Side-chain changes in a minibinder against an anti-sigma factor antagonist

The surface covered by the binder was a largely hydrophobic stretch of helices and connecting loops, with charged residues scattered along it. It belonged to an anti-sigma factor antagonist from Pseudomonadota, and the binder was a helical protein of 87 residues. All structures and outcomes described here were computed, and none was measured.

Target sequence: METKMSLEITVTPEAIDGKRISIKGSLDSNTAPELQRQIDAEITDTTRTTIMDFKELNFLSSAGLRVIFKTKKVMDKNGGKFLLVNLQPQIKKVFEIIKALDGMNVFKDQDEMDDYLTDMQNKVIDEG

Starting binder: SIADSFSPRIKELAQKIFEAVLAEIKKDGALGATPWEILQYIEKWLKGEGEDILYEFAAELAKNGIPAKDFLIYQVQRLRKALKKLQ

Backbone model:
Amino acid sequence: METKMSLEITVTPEAIDGKRISIKGSLDSNTAPELQRQIDAEITDTTRTTIMDFKELNFLSSAGLRVIFKTKKVMDKNGGKFLLVNLQPQIKKVFEIIKALDGMNVFKDQDEMDDYLTDMQNKVIDEG
Amino acid sequence: SIADSFSPRIKELAQKIFEAVLAEIKKDGALGATPWEILQYIEKWLKGEGEDILYEFAAELAKNGIPAKDFLIYQVQRLRKALKKLQ
Repeated sequence: METKMSLEITVTPEAIDGKRISIKGSLDSNTAPELQRQIDAEITDTTRTTIMDFKELNFLSSAGLRVIFKTKKVMDKNGGKFLLVNLQPQIKKVFEIIKALDGMNVFKDQDEMDDYLTDMQNKVIDEG
Repeated sequence: SIADSFSPRIKELAQKIFEAVLAEIKKDGALGATPWEILQYIEKWLKGEGEDILYEFAAELAKNGIPAKDFLIYQVQRLRKALKKLQ
């Protein structure tokens, strides 16, 4: 059976010079291009705030992540604000992993990492 | 090993990170890098040249329920072993 993934995008004004992009459904390699086109049409160098509303976003692939982070880079370059809101738990996990990998939040410090590494080595020895 | 739970896609992405980071450590002559220093190389690469891999990787880890700590320690251990063989 062929399953068709769908995406609904709504762009509305948000405060002065802001845009709210509501994304419903699945953001994957088949649907990410449409999101990119809507962003290209709606987000300009005068846009001061972009809010991406994920309340009804159920699936997020790497293709979707690239569109999201490209938009963040555009807003950062323009000196604007970029916010992600209403993340469902499964989507939030993706962003938590990116944050952990990107910014040293995985381990608080060297002592924590050394403890974790020792614990992993002890488990291997005990099991083997 | 902890890698036994990795999907084929995660293993492929892990190998790309491993090869790139190993090359950076060798270029710097840092064959004696500690586990903490190796972790810094991994994070630095993912923030820079590896950014596209980061996105694919985060999606795969979340999909498969793999903790970021497990993956990072796996990579640190692999890189440590590879560096010891070069000494």

Each trial made one mutation in the parent sequence, meaning the best design up to that point.

The first trial, Tyr55Asp in the binder's third helix, had a negative predicted effect. The tyrosine had rested against target Leu65, Arg66 and Phe69, and with aspartate the binder could not be placed reliably. A short carboxylate was probably a poor cover for that partly greasy patch.

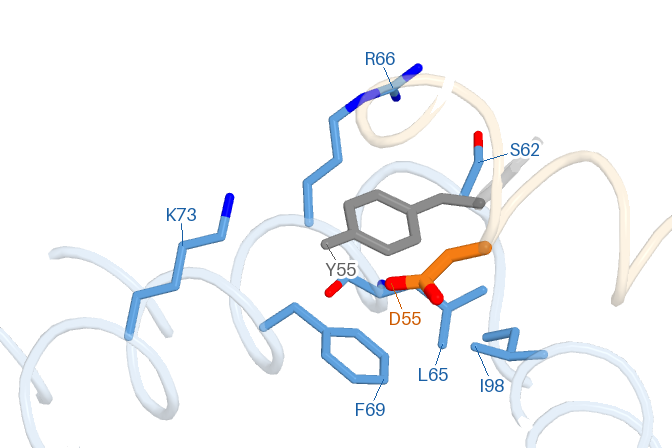
Tyr55Asp overlaid on the parent's pose near target Leu65, Arg66 and Phe69, with the old side chain gray, the new one orange and target residues blue. Only one of the repeated predictions is pictured each time, with dashes for its possible hydrogen bonds; only those that persist from model to model count as bonds in the text.

With Tyr55Ile, predicted affinity decreased too, and again no dependable binding arrangement emerged. Since isoleucine is nonpolar, the two substitutions together suggested that target Leu65, Arg66 and Phe69 called for the reach and flat face of the ring. Tyr55 stayed.

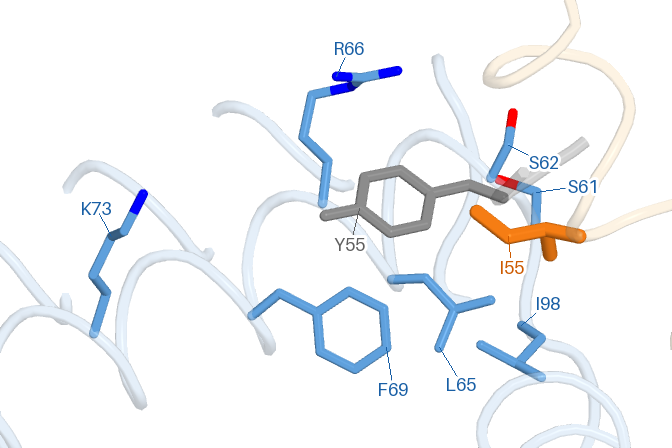
Tyr55Ile beside target Leu65, Arg66, Phe69 and Ile98.

Next door, Leu54Lys improved the modelled interface and entered the parent sequence. Leucine had touched target Leu101. Lysine kept that contact and also reached target Asp102, forming a salt bridge. Its hydrocarbon stem and charged tip seemed well matched to a spot where a nonpolar residue adjoined an acidic one.

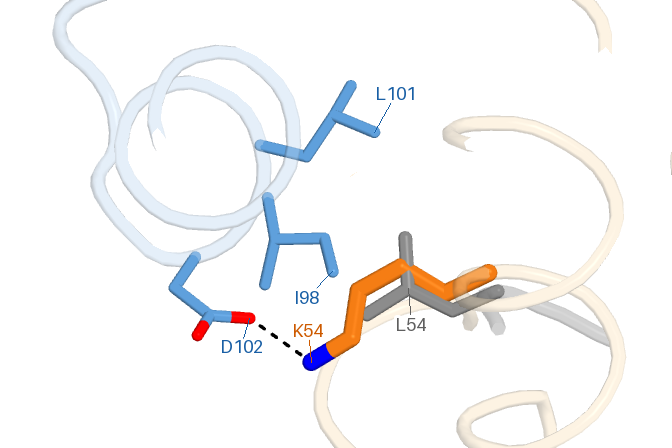
Leu54Lys with target Ile98, Leu101 and Asp102.

Lys69Val, in the fourth helix, made the design less likely to bind, by the model, and was dropped. Valine still met target Val106 and Phe107, but gave up the lysine's contact with Tyr116 and its salt bridge to Glu112. Packing elsewhere was both gained and lost, so shorter reach may have been only part of the cause.

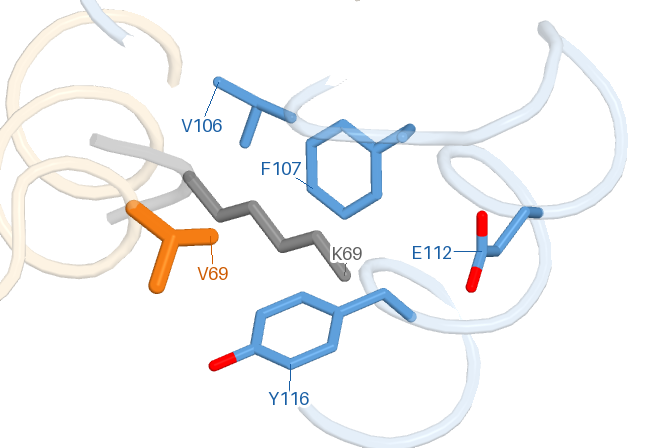
Lys69Val among target Val106, Phe107, Glu112 and Tyr116.

Predicted affinity decreased sharply with Glu51Asp in the third helix. The glutamate had formed a salt bridge with target Lys73, whereas the variant had no trustworthy position on the target. Aspartate carries the same charge on a chain one methylene shorter, which pointed to distance as the problem.

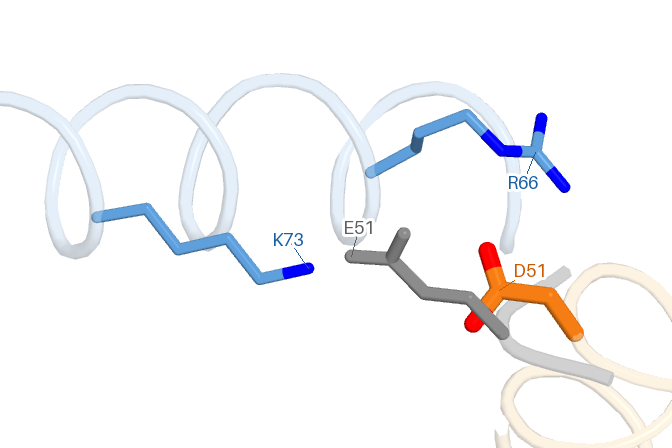
Glu51Asp with target Arg66 and Lys73.

Glu43Gln, in the second helix, left predicted affinity about the same and was not kept. Glutamate had leaned on target Met104, while glutamine hydrogen-bonded to the backbone of target Ala100 and touched Asp102 and Gly103. Losses elsewhere, including the salt bridge from binder Lys69 to target Glu112, may have cancelled the gain.

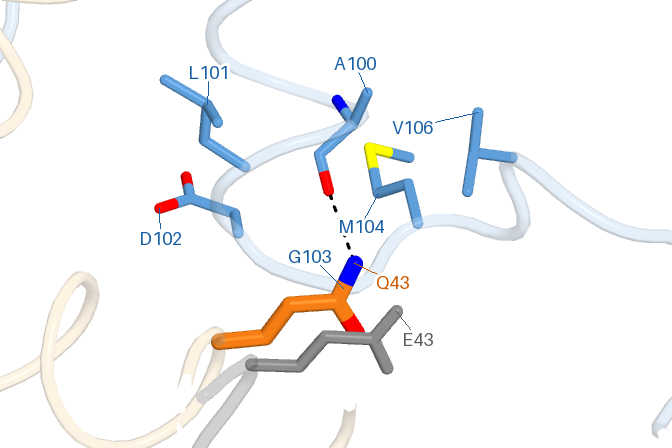
Glu43Gln near target Ala100, Asp102, Gly103 and Met104.

The predicted effect of Ala59Asn in the third helix was roughly neutral, so alanine remained. It had only grazed target Leu60 and Val94. Asparagine hydrogen-bonded to the Leu60 backbone and settled against Val94, while binder Ile2 lost touch with target Met120. The new bond perhaps just repaid the cost of stripping water from the amide.

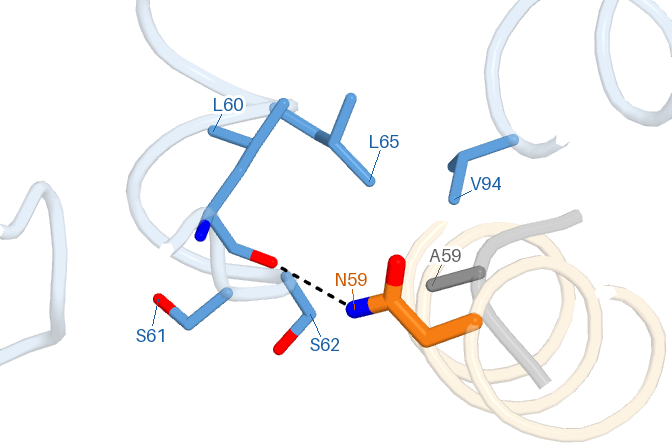
Ala59Asn beside target Leu60, Leu65 and Val94.

The modelled interface deteriorated with Val76Phe in the fourth helix. Valine had fitted against target Met113, but the larger ring left that residue and merely brushed Gln121. Other contacts shifted, with binder Leu39 trading target Phe107 for Leu117, as though the ring could not fit where valine had sat.

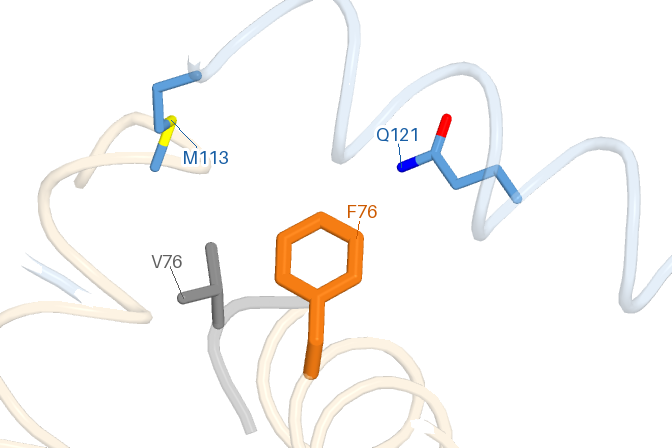
Val76Phe with target Met113 and Gln121.

Phe57Ser, in the third helix, had a strongly negative predicted effect. The phenylalanine had contacted target Leu101, and the serine variant could not be docked with any certainty. That contact alone hardly explained so large a change, and the ring may also have supported the binder's own fold.

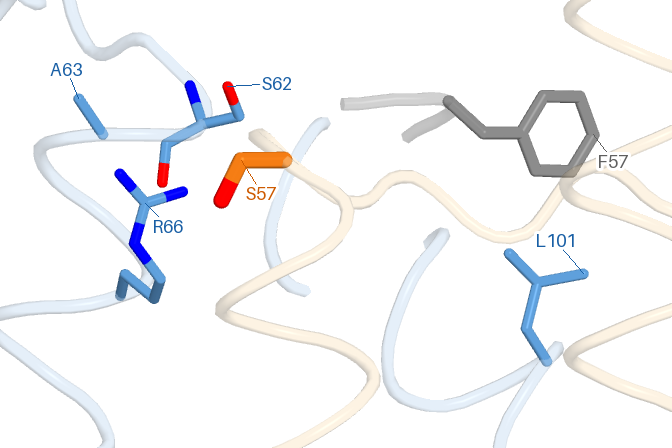
Phe57Ser overlaid on the parent's pose, with target Ser62, Arg66 and Leu101.

Lys54Glu left the design far less likely to bind, by the model. Lysine's packing against target Leu101 and salt bridge to Asp102 gave way to a complex of uncertain geometry. Repulsion between the new carboxylate and Asp102 was the natural reading.

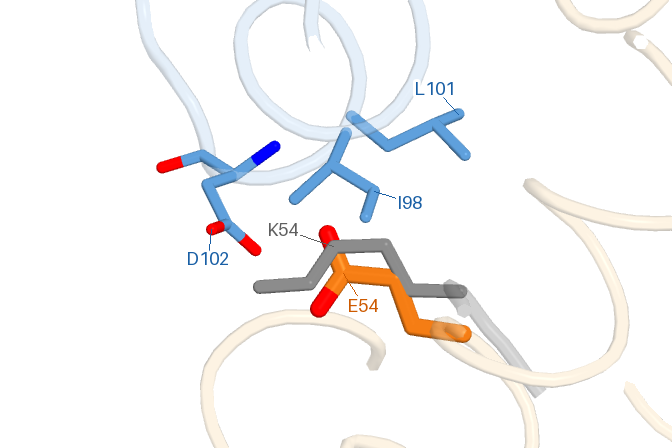
Lys54Glu near target Ile98, Leu101 and Asp102.

With Glu43His, predicted affinity increased greatly, and histidine joined Lys54 in the parent sequence. In place of glutamate's contact with target Met104, it lay along Leu101, Asp102 and Gly103 and hydrogen-bonded to the backbones of Leu101 and Gly103. Binder Leu46 also reached target Leu101, and binder Lys54 reached target Ile98.

Glutamine had removed the same negative charge without benefit, so the ring's shape and bonding geometry probably mattered more. The gain came even though binder Ile2 and Phe57 lost their target contacts and binder Lys69 lost its salt bridge.

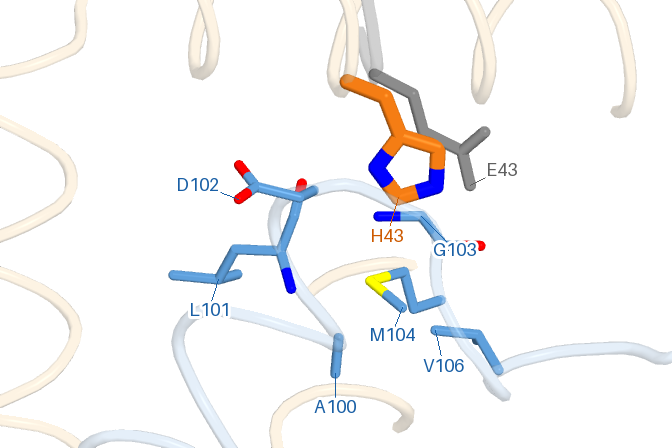
Glu43His alongside target Leu101, Asp102, Gly103 and Met104.

Against this new parent sequence, the predicted effect of Ile73Gln in the fourth helix was negative. Isoleucine had nestled among target Phe107, Met113, Tyr116, Leu117 and Met120. Glutamine retained only Tyr116 and Met120, and its hydrogen bond to the Tyr116 backbone apparently could not make up for the lost hydrophobic packing.

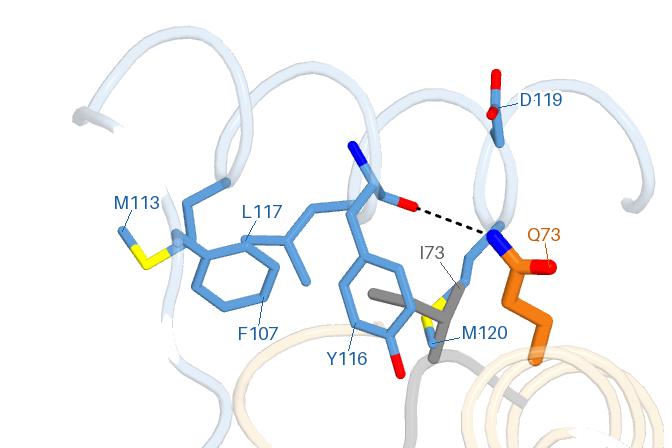
Ile73Gln among target Phe107, Met113, Tyr116, Leu117 and Met120.

Lys54Ser made the modelled interface deteriorate badly. Lysine had spanned target Ile98, Leu101 and Asp102, whereas serine scarcely reached Leu101 and offered no salt bridge. New contacts made by binder Ile2 and Lys69 did not appear to compensate.

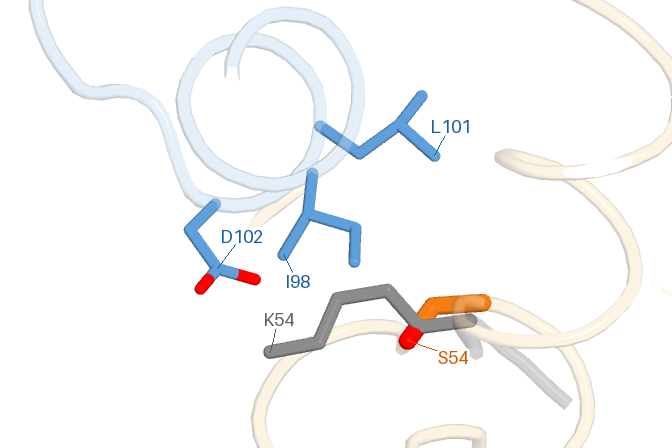
Lys54Ser with target Ile98, Leu101 and Asp102.

After Gln77Ile in the fourth helix, the design was about as likely to bind as before, by the model, and glutamine was retained. Isoleucine preserved the contact with target Leu117 and added Met120, Gln121 and Val124. However, binder Val76 came away from target Met113, possibly offsetting the wider coverage.

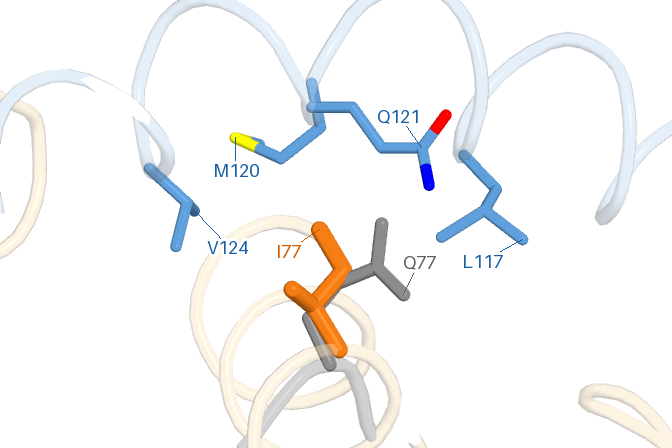
Gln77Ile beside target Leu117, Met120, Gln121 and Val124.

Lys69Leu brought a large decrease in predicted affinity. Leucine held on to target Phe107 and Tyr116 but lost Val106, and binder Ile73 slipped off target Met113. The parent sequence already lacked the salt bridge to target Glu112, so lysine's advantage may have lain in its long, flexible, unbranched chain.

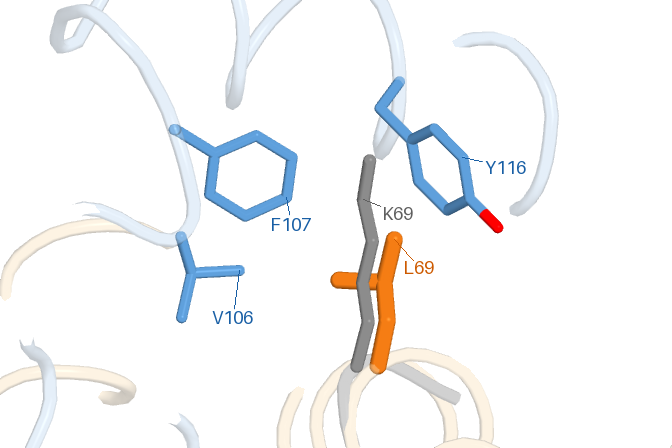
Lys69Leu with target Val106, Phe107 and Tyr116.

For Lys54Ile the predicted effect was strongly negative. Isoleucine touched target Leu101 but lost Ile98 and the pairing with Asp102, although binder Asp52 and Tyr55 picked up contacts. Like the original leucine, it suggested that hydrocarbon alone met only part of this site's needs.

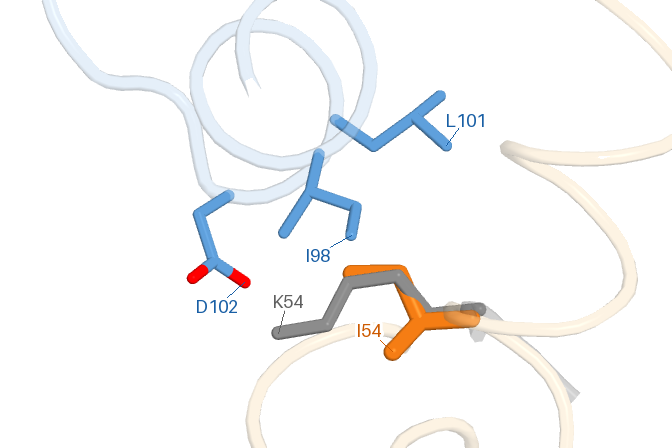
Lys54Ile beside target Ile98, Leu101 and Asp102.

By the model, the Lys69Ile variant was much less likely to bind. Lysine had stretched across target Val106, Phe107 and Tyr116, and with isoleucine the binder's placement became unreliable. This agreed with valine and leucine, since branched nonpolar side chains all seemed ill suited here.

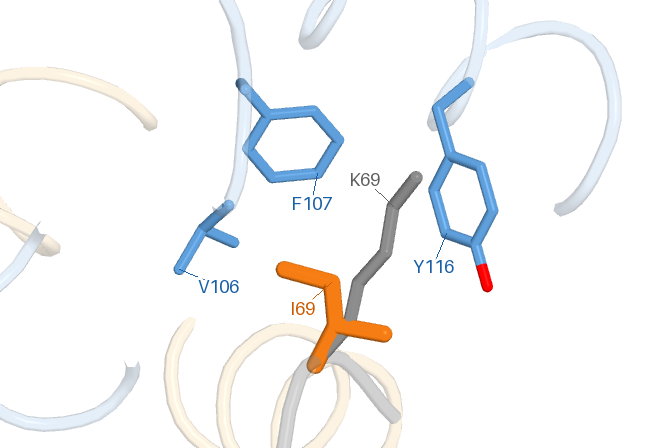
Lys69Ile overlaid on the parent's pose, with target Val106, Phe107 and Tyr116.

Ala59Leu increased predicted affinity and was kept. Where alanine had hardly reached target Val94, leucine filled the space among Ser61, Ser62, Leu65 and Val94. Binder Tyr55 also gained contact with target Ile98, and binder Lys69 hydrogen-bonded to the backbone of target Val106. Given the neutral result with the similarly sized asparagine, nonpolar bulk was the likely benefit.

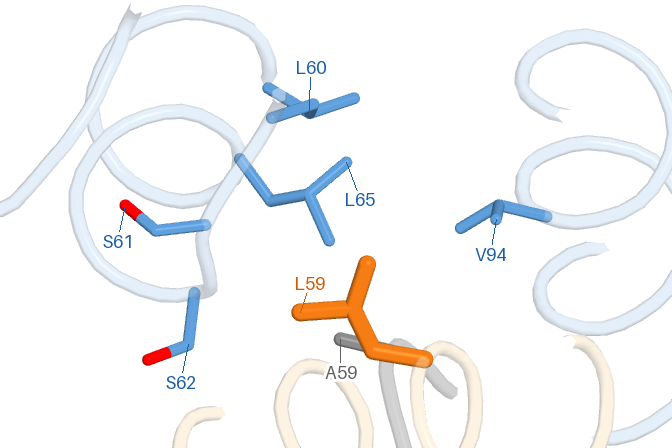
Ala59Leu among target Ser61, Ser62, Leu65 and Val94.

The best design overall combined Glu43His, Leu54Lys and Ala59Leu. Its interface was predicted with confidence, and by the model it was far more likely to bind than the starting design.

Final binder: SIADSFSPRIKELAQKIFEAVLAEIKKDGALGATPWEILQYIHKWLKGEGEDIKYEFALELAKNGIPAKDFLIYQVQRLRKALKKLQ

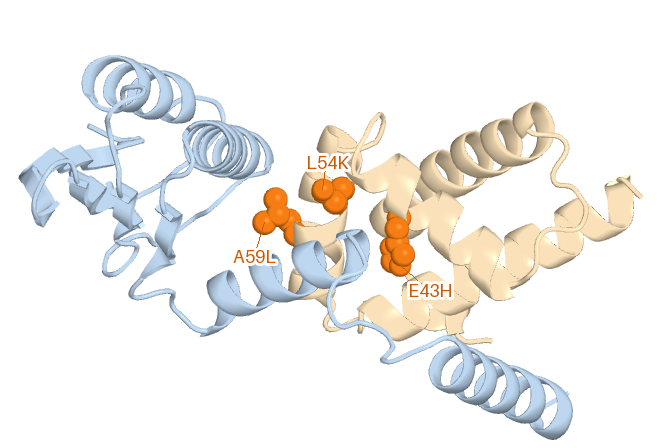
The whole final complex, with the target pale blue, the binder pale orange and the side chains from Glu43His, Leu54Lys and Ala59Leu as orange spheres.

Taken together, the predictions favored a binder that engaged target Leu101, Asp102 and Gly103 with a hydrogen-bonding histidine at position 43 and a long, positive lysine at 54. On the third helix they also preferred a full-length glutamate at 51 for target Lys73, aromatic rings at 55 and 57, and leucine at 59 against target Leu65 and Val94. On the fourth they favored flexible lysine at 69, hydrophobic isoleucine at 73 and compact valine at 76, covering the patch around target Phe107, Met113 and Tyr116.

The changes to avoid, by the same predictions, were an acidic, small or purely nonpolar residue at binder position 54, a shorter acid at 51, loss of the ring at 55 or 57, branched nonpolar residues at 69, a polar amide at 73 and a bulky ring at 76.